An antibody against the SCP domain of a bacterial protein

Picture a histidine on an exposed loop: a flat aromatic ring that can also take part in hydrogen bonds. It is the most distinctive residue of the site studied here, on an SCP domain-containing protein from bacteria. What should an antibody place against it, and against the polar loop, strand and helices around it? We take substitutions one step at a time, each made on the best design so far, which we call the baseline. Structures and outcomes alike are computed, not measured: a model's view of the interface, rather than a laboratory assay, decides each label, and whether any design really binds is unknown.

The target, whole sequence: MSDAPTDLFSAINAERTARGLPALAWDADVASVAQERSDDMAALGYFSHTSPTGETAFSLMDARGIPYGWAGENLARNNYPADQQVAVAIQDLMASAPHCDNLLSANYTYLGVGVAQDGAGMVYYTMIFIGPP

The starting antibody, heavy chain variable domain (HC) and light chain variable domain (LC): VH: QVQLVQSGSEVKKPGASVKVSCKASGYDFLQALISWVRQAPGQGLEWMGWILIKKGKTKYGNNLQGRVTVTTDTSTATAYMEVRSLTSDDTAVYYCARTDVRNPDTGFDVWGQGTLVTVSS VL: DVVMTQSPLSLPVTLGQPASISCRSSQSLLDSYGDNLLNWFQQRPGQSPRRLIYKGSNRASGVPDRFSGSGSGTTFTLKISRVEAEDVGIYYCMQNLKQPRTFGQGTKVEIK

Predicted complex (target, then binder):
Amino acid sequence: MSDAPTDLFSAINAERTARGLPALAWDADVASVAQERSDDMAALGYFSHTSPTGETAFSLMDARGIPYGWAGENLARNNYPADQQVAVAIQDLMASAPHCDNLLSANYTYLGVGVAQDGAGMVYYTMIFIGPP
Amino acid sequence: QVQLVQSGSEVKKPGASVKVSCKASGYDFLQALISWVRQAPGQGLEWMGWILIKKGKTKYGNNLQGRVTVTTDTSTATAYMEVRSLTSDDTAVYYCARTDVRNPDTGFDVWGQGTLVTVSS
Amino acid sequence: DVVMTQSPLSLPVTLGQPASISCRSSQSLLDSYGDNLLNWFQQRPGQSPRRLIYKGSNRASGVPDRFSGSGSGTTFTLKISRVEAEDVGIYYCMQNLKQPRTFGQGTKVEIK
């Protein structure tokens, strides 16, 4: 396994700084929520911002007392070879207007990334962005 | 082909317990959230609780005051619902219903045939 | 809990004529992706419920095209374009956004 969470975090910041936006800081608490989201999708086989039991990135952050004024979630999945996985995820997100808008929002200051792979080789990426109240 | 088949009707006295079974076929039993819904005679539908089978996670309705337990037996692809301390207000048809965890926002896509539980002295 | 309110509670209809059932929720059923998490179920006499509509307007597999769902947010409608004898029964809406899942009171459709 490559260091996919770090690679995706760096790739997101490269897209932001190329466009004159500040790089996002890594937030370990937000990343733990992102990891839980990816683990859940890989374990249960869904791909959605809402889990089968009704949980979201926002409800999980609220339950953990993570403060934010702005928040967003991007999801991606693919089963490409490990050396292509992050590049394909970024390409797909940048090609989608809603996902691109999240990636490039000036309202965010922190990012957490989670990554999980299922038994069939599908990789699930969760990116959670937050900004101050 | 996707089916939920429930156990037969039961007559119980107040204070007893009832355990209703719901046997699944035609799909991967672990890929479901099983919900229990009851319907008193001439009344509407009331959600009782669910179980996320793969993780064993449960949630129950507040109106049941801790009297309901939902379990599973994965070796027989069967879900169970038990109601304890029965009163006449618990007389109802009890249904199991499936949510496909891969498409959770589509609601209850398969229902069992229902199990009538009658509570009388 | 999200309160679901149906109207009418009793709906006598003439065969071949349209029928319309309303469902209103005490809070919006839009999720963060713009989907309305509202289901419609049909319960024929003596049978278990079956799903007709999911996500407000999507017809479930095997459901005739005379059934349609519409609405958004807090107000939803189930329509039957031409009522048939087999459509007799009780129709329920259910919100699928919040726990616990909650149902409307039901609308009894019967042929007059």

Residues are numbered sequentially along each chain, not by an antibody scheme. The histidine is target His49. Its loop runs from Gly45 to Glu55, with Gly72 and Glu73 on a nearby strand, and Asp40, Ala43, Leu44, Phe58, Pro98, His99 and Asn102 on helices. The starting antibody has no predicted pose that can be trusted, so its contacts cannot yet be read.

1. HC Leu52 sits in CDR-H2, the second heavy-chain loop. What happens if this greasy side chain becomes a larger aromatic one with a hydroxyl, L52Y? Prediction: the substitution is predicted to be damaging, and the starting design remains the baseline. Neither the leucine nor the tyrosine version comes with a dependable pose, so no contact can be compared before and after. The result stands without a structural explanation.

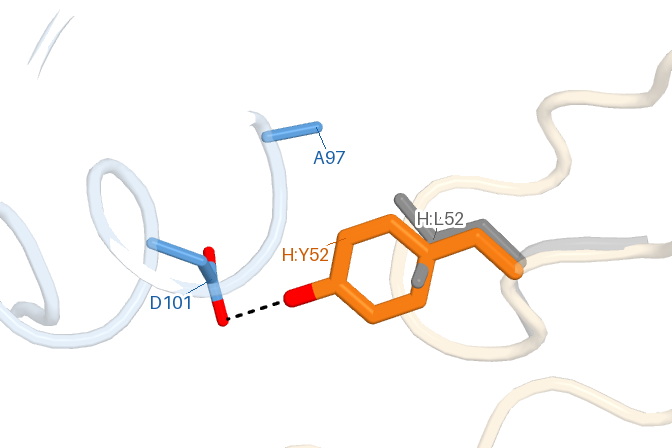
HC L52Y, with the old binder laid onto the new pose, the old side chain in gray, the new one in orange, and target residues Ala97 and Asp101 in blue. Throughout, dashed lines are the polar contacts of just the one model drawn; the discussion ignores those that don't recur across predictions.

2. Now turn to CDR-L1, the first light-chain loop, where LC Ser32 is small and polar. What does a tyrosine do there, in S32Y? Prediction: advantageous, and the substitution is carried forward into the baseline. The serine had no readable contacts. Tyr32 lies against target His49 and Phe58, and its side chain hydrogen-bonds to the backbone of Glu73 and to Asn102. A likely reason is that tyrosine offers both an aromatic ring for the aromatic neighbors and a hydroxyl for the polar ones, where serine has only the hydroxyl.

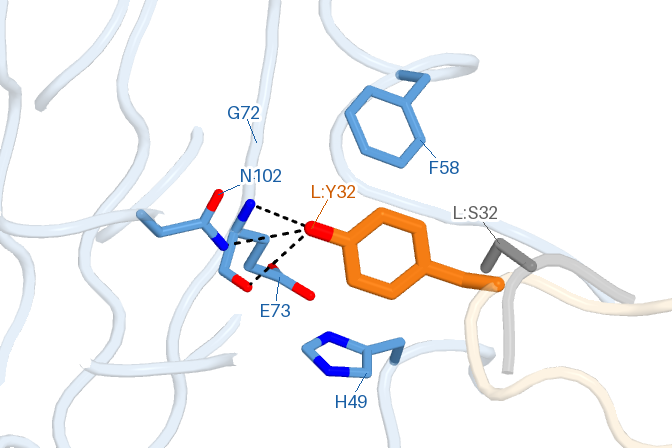
LC S32Y beside target residues His49, Phe58, Gly72, Glu73 and Asn102.

3. Two heavy-chain substitutions come together: Q31E in CDR-H1, which adds a negative charge, and L52I in CDR-H2, which exchanges one greasy side chain for another of the same size but different branching. How does the pair fare? Prediction: strongly damaging, so the baseline keeps Gln31 and Leu52. In the baseline, Leu52 rests against target Leu44 and Thr53, while Gln31 only grazes Leu44. With both changes in place, neither residue has a contact that can be trusted. The harm may come from losing the greasy contact at 52, but the two were not tested apart, so neither can be blamed alone.

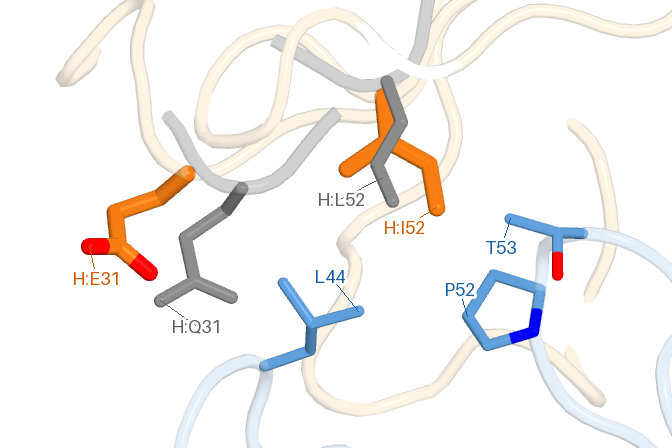
HC L52I and HC Q31E near target residues Leu44, Pro52 and Thr53.

4. HC Asp105 lies in CDR-H3, the third heavy-chain loop. What if its charged side chain is replaced by a small, neutral one, D105S? Prediction: this substitution is expected to be damaging, and Asp105 stays in the baseline. The aspartate makes only a marginal contact with target Ser48, and the serine has no reliable contact at all. So slight a loss hardly accounts for the result, and the contacts leave it largely unexplained.

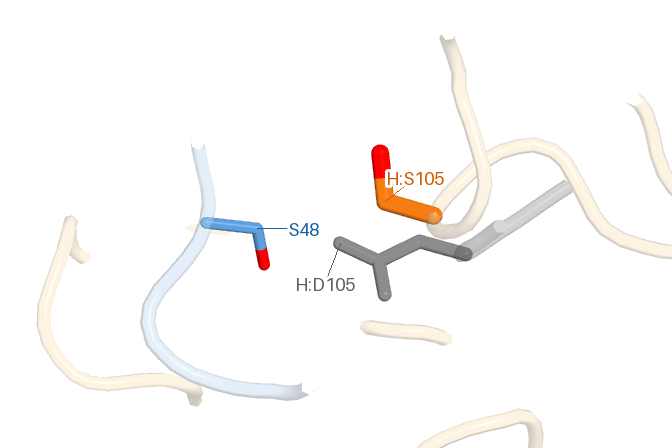
HC D105S near target residue Ser48.

5. Back in CDR-L1, two residues flanking LC Tyr32 change at once. D31E keeps the negative charge on a longer side chain, and Y33H trades one aromatic ring for another. Does the loop gain or lose? Prediction: together they are modelled as advantageous, and both enter the baseline. Asp31 had no steady contact with the target, whereas Glu31 reaches the edge of His49 and Thr50, perhaps because it is longer. At 33, tyrosine and histidine do the same work, each stacking its bulk against target His49 and hydrogen-bonding to it. Elsewhere, HC Pro104 gains a contact with target Tyr46. The gain belongs to the pair, since neither was tried alone.

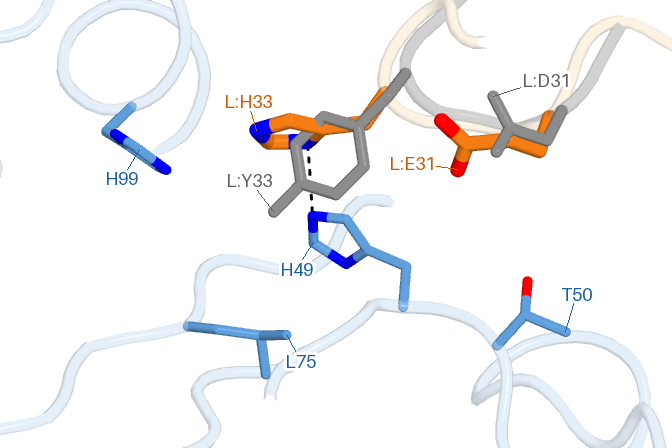
LC Y33H and LC D31E near target residues His49, Thr50, Leu75 and His99.

6. Return to HC Asp105 in CDR-H3. What if the replacement is threonine, D105T, which is neutral like serine but carries an extra methyl group? Prediction: this one is predicted to be highly advantageous, and Thr105 joins the baseline. In the baseline of this step, Asp105 hydrogen-bonds to target Ser48. Thr105 gives up that bond and lies against Thr50 instead, while LC Glu31 now hydrogen-bonds to the same Thr50. The methyl group may be what makes the new contact worthwhile, which would fit the poorer showing of serine, although serine was tried on an earlier baseline.

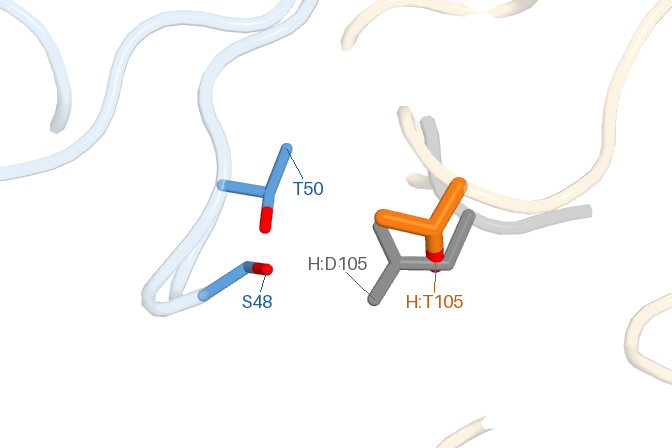
HC D105T near target residues Ser48 and Thr50.

7. HC Lys55 in CDR-H2 and LC Arg101 in CDR-L3, the third light-chain loop, change together. K55R keeps the positive charge; R101Y removes one and brings in an aromatic ring. Is the pair felt? Prediction: tolerated, with no real difference, so the baseline is unchanged. Lysine and arginine both form a salt bridge with target Asp40 and lie against Leu44, as two positively charged side chains plausibly would. At 101, arginine and tyrosine alike make only a fringe contact with Pro52, so there is little there to win or lose.

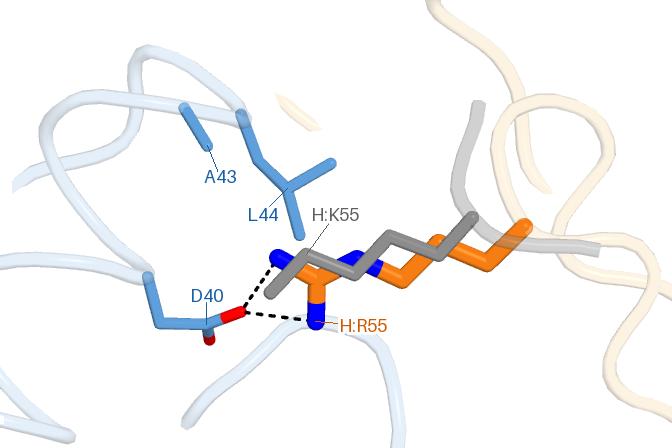
HC K55R near target residues Asp40, Ala43 and Leu44.

8. HC Pro104 is the neighbor of Thr105 in CDR-H3. What follows from putting a large aromatic ring in its place, P104F? Prediction: severe damage is predicted, and Pro104 is retained. Proline already lies against target Tyr46, Ser51 and Pro52. Phenylalanine keeps all three and adds Ser48, yet contacts vanish elsewhere: HC Lys55 leaves Leu44, HC Thr105 leaves Thr50, and LC Glu31 loses its hydrogen bond to Thr50. The bulkier ring probably shifts the binder, so a local gain is paid for across the interface.

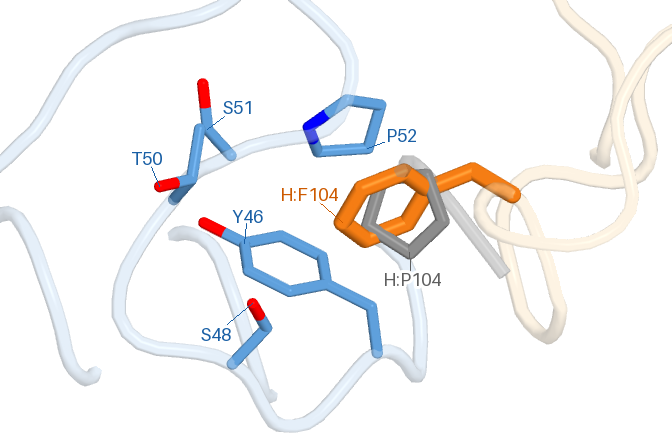
HC P104F near target residues Tyr46, Ser48, Thr50, Ser51 and Pro52.

9. R101Y returns in CDR-L3, this time with LC D35E, which lengthens an acidic side chain in CDR-L1. What does this combination do? Prediction: damaging, so neither substitution is kept. Residue 35 has no steady contact with the target in either form, and residue 101 still only skims Pro52. The losses lie elsewhere: LC Glu31 no longer hydrogen-bonds to Thr50, and LC Tyr32 comes away from His49 and Gly72. Because R101Y was also part of the tolerated pair in step 7, suspicion leans toward D35E, perhaps through an indirect effect on its own loop, but this step does not isolate it.

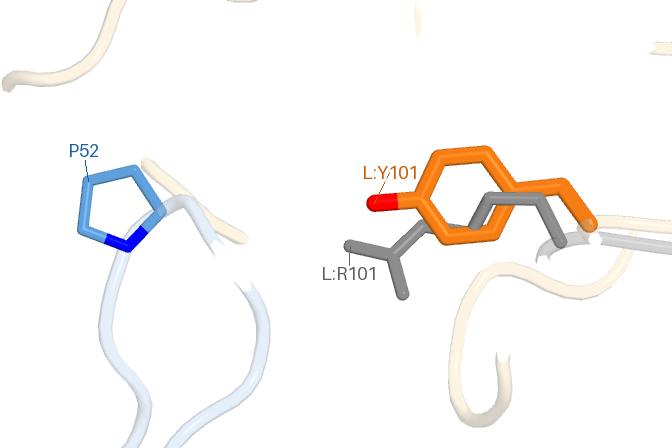
LC R101Y near target residue Pro52.

10. HC Ala32 lies in CDR-H1, beside Gln31. Does it matter if a hydroxyl is added, A32S? Prediction: about the same as before, a tolerated substitution that leaves the baseline as it was. Neither alanine nor serine holds a steady contact with the target. A small change in a residue that does not touch the partner can reasonably be expected to pass unnoticed.

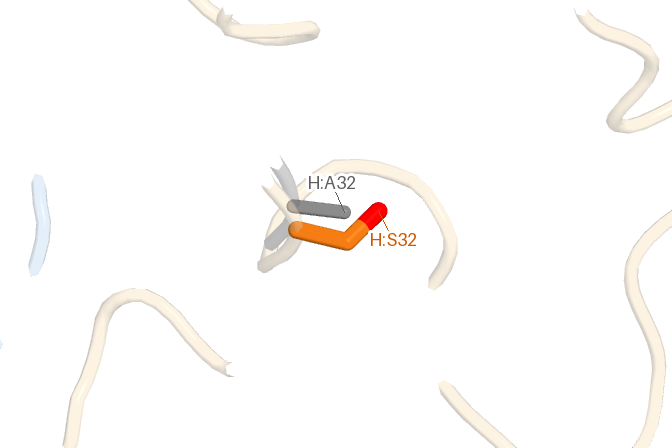
HC A32S, with no target residue close enough to be drawn.

11. LC His33 faces the target's own histidine. What if its ring is exchanged for the smaller, non-aromatic side chain of threonine, H33T? Prediction: strongly damaging, and His33 stays. In the baseline, His33 both rests against target His49 and hydrogen-bonds to it. Thr33 still rests there, but the hydrogen bond is gone. Losing that bond, along with the aromatic ring, is the likeliest reason, and it agrees with step 5, where tyrosine and histidine both supplied the two kinds of contact.

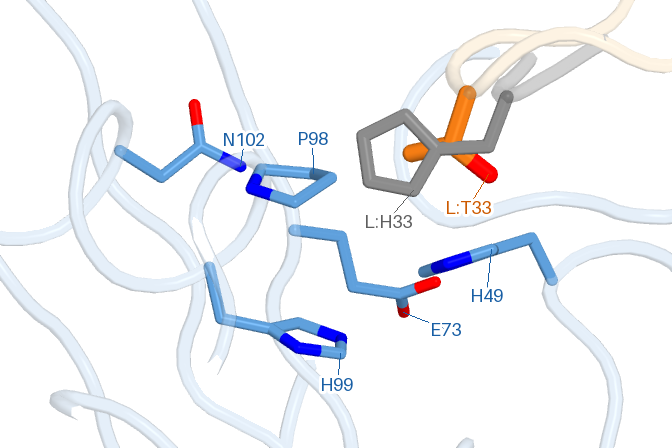
LC H33T near target residues His49, Glu73, Pro98, His99 and Asn102.

12. Two residues that meet target Thr50 change together: HC T105N in CDR-H3, and LC E31H in CDR-L1, which swaps an acid for an aromatic ring. What becomes of the contact? Prediction: the pair is predicted to be heavily damaging, and the baseline keeps Thr105 and Glu31. Oddly, the contacts look richer. Asn105 still lies against Thr50 and adds a hydrogen bond to Ser48, while His31 keeps the hydrogen bond to Thr50 and now lies against it too. Nothing in these contacts explains the fall, and the pair does not show which member causes it. More contacts do not guarantee a better prediction.

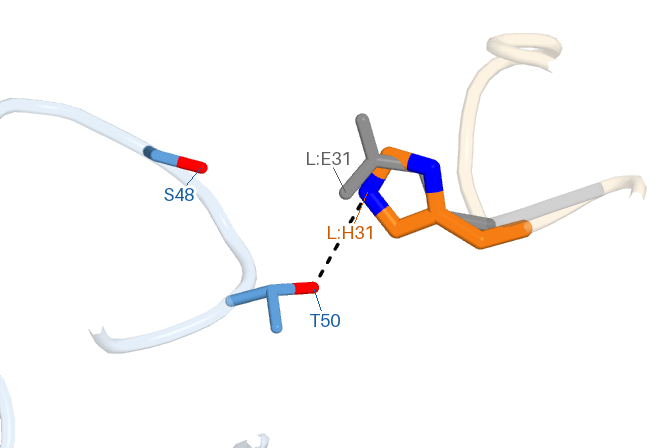
LC E31H near target residues Ser48 and Thr50.

13. HC Asp28 stands near the start of CDR-H1. What if its negative charge is removed with little change in size, D28N? Prediction: no appreciable change; the substitution is tolerated and the baseline stands. Aspartate and asparagine are both without steady contact with the target, so the charge probably has little to act on here.

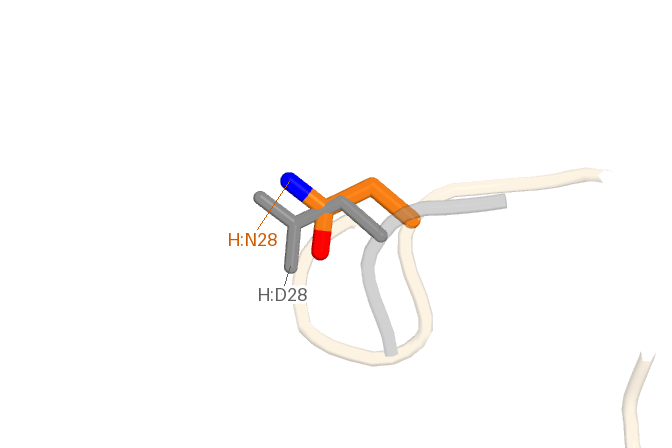
HC D28N, with no target residue close enough to be drawn.

14. HC Leu52 in CDR-H2 comes up again, now alone and against a readable pose. Can a purely greasy aromatic ring, L52F, do leucine's job? Prediction: no, the substitution is modelled as severely damaging, and Leu52 remains. The listed contacts are identical, since both side chains lie against target Leu44 and Thr53, and so they do not account for the result. One possible inference is that the larger ring fits this spot less comfortably.

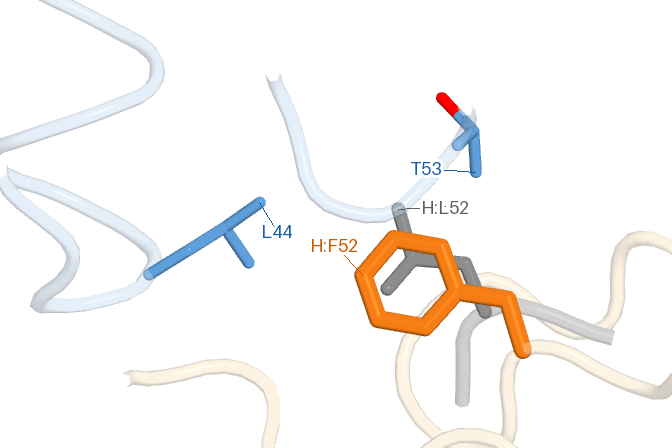
HC L52F near target residues Leu44 and Thr53.

15. LC Leu97 is in CDR-L3. What does trimming it to a slightly smaller greasy side chain, L97V, do? Prediction: tolerated, with the outcome about level and the baseline unchanged. Leucine and valine each make no more than a glancing contact with target Gly54. With so little at stake, the loss of some bulk plausibly costs nothing.

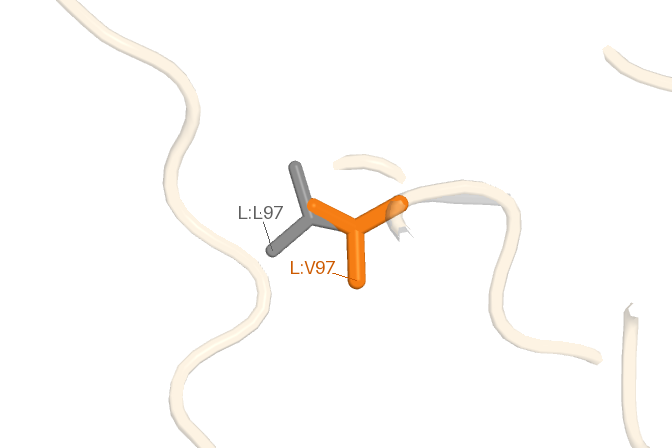
LC L97V, with no target residue close enough to be drawn.

16. K55R in CDR-H2 is now paired with LC D35E in CDR-L1. Each has appeared before in other company; how do they do together? Prediction: damaging, and both are set aside. Arg55 keeps the salt bridge with target Asp40 but no longer lies against Leu44. Residue 35 again has no steady contact in either form, yet the hydrogen bond from LC Glu31 to Thr50 is lost, as it was in step 9. D35E is common to both setbacks, which makes it the likelier source without proving it.

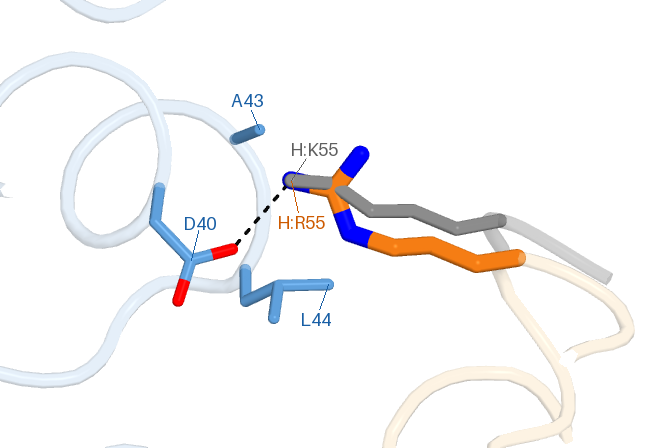
HC K55R near target residues Asp40, Ala43 and Leu44.

17. Last comes K55R with its CDR-H2 neighbor I53V, which shortens a greasy side chain slightly. Does the loop notice? Prediction: the pair is tolerated, about equal to the baseline, which is not replaced. Residue 53 has no steady contact as isoleucine or as valine. Arg55 holds the salt bridge with Asp40 and again gives up Leu44. Since the outcome barely moves, the salt bridge is probably the more important part of this residue's role.

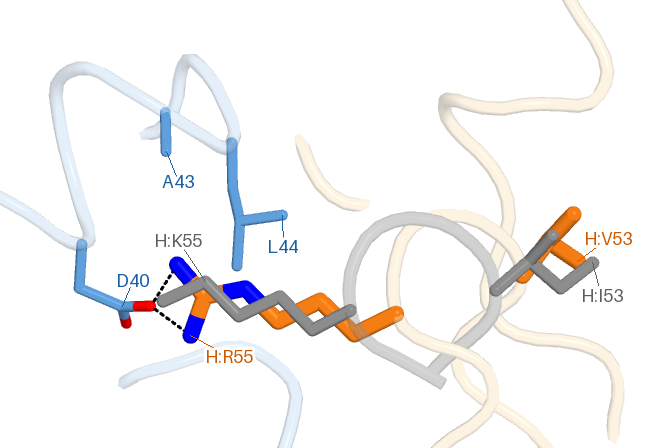
HC K55R and HC I53V near target residues Asp40, Ala43 and Leu44.

The best design overall is therefore the baseline set at step 6, which carries LC S32Y, D31E and Y33H and HC D105T. It is predicted to be far better than the starting antibody, with a modelled interface of moderate confidence.

The best design, HC and LC: VH: QVQLVQSGSEVKKPGASVKVSCKASGYDFLQALISWVRQAPGQGLEWMGWILIKKGKTKYGNNLQGRVTVTTDTSTATAYMEVRSLTSDDTAVYYCARTDVRNPTTGFDVWGQGTLVTVSS VL: DVVMTQSPLSLPVTLGQPASISCRSSQSLLEYHGDNLLNWFQQRPGQSPRRLIYKGSNRASGVPDRFSGSGSGTTFTLKISRVEAEDVGIYYCMQNLKQPRTFGQGTKVEIK

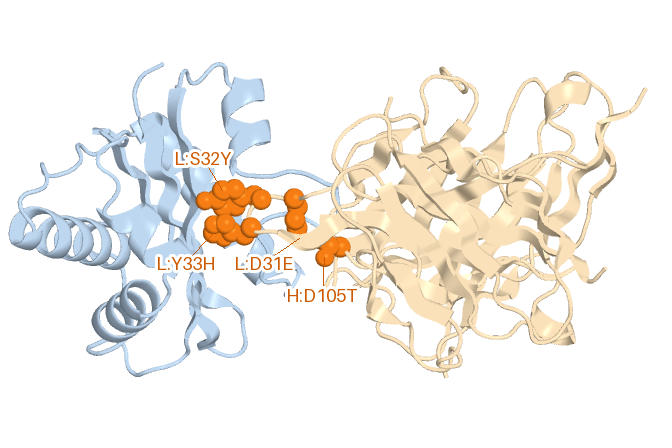
The whole complex, target in pale blue and binder in pale orange, with the side chains that differ from the start shown as orange spheres.

What does this target want from a binder? Around His49, the predictions favor aromatic side chains that can also hydrogen-bond. Tyrosine at LC 32 serves His49, Phe58, Glu73 and Asn102, and histidine at LC 33 serves His49. Tyrosine at 33 made the same contacts, while threonine fell far short.

At Thr50, they favor threonine at HC 105 and glutamate at LC 31. Serine and aspartate did less well at 105. Asparagine there and histidine at LC 31 failed only as a pair, so their separate effects remain open.

Over Leu44 and Thr53, leucine is favored at HC 52. Tyrosine and phenylalanine both did worse, as did isoleucine in company with Q31E. Near Asp40, a positive charge at HC 55 is what seems to count, and lysine or arginine will serve. HC Lys54 adds a side-chain hydrogen bond to the backbone of Ala43. Compact proline suits HC 104 against Tyr46, Ser51 and Pro52, with HC Leu33, Trp50 and Val101 covering Pro52 and Thr53 nearby, and LC Gln99 hydrogen-bonding to the backbone of Thr53.

The predictions advise against a bulky ring at HC 104 or 52, and against giving up the aromatic ring at LC 33. They also urge caution with D35E, which shared in two setbacks without touching the target. HC 28 and 32 look free to vary in the small ways tried, as does LC 97. The broader lesson is to judge a substitution by what it does to the whole interface, not only by the contacts it makes itself.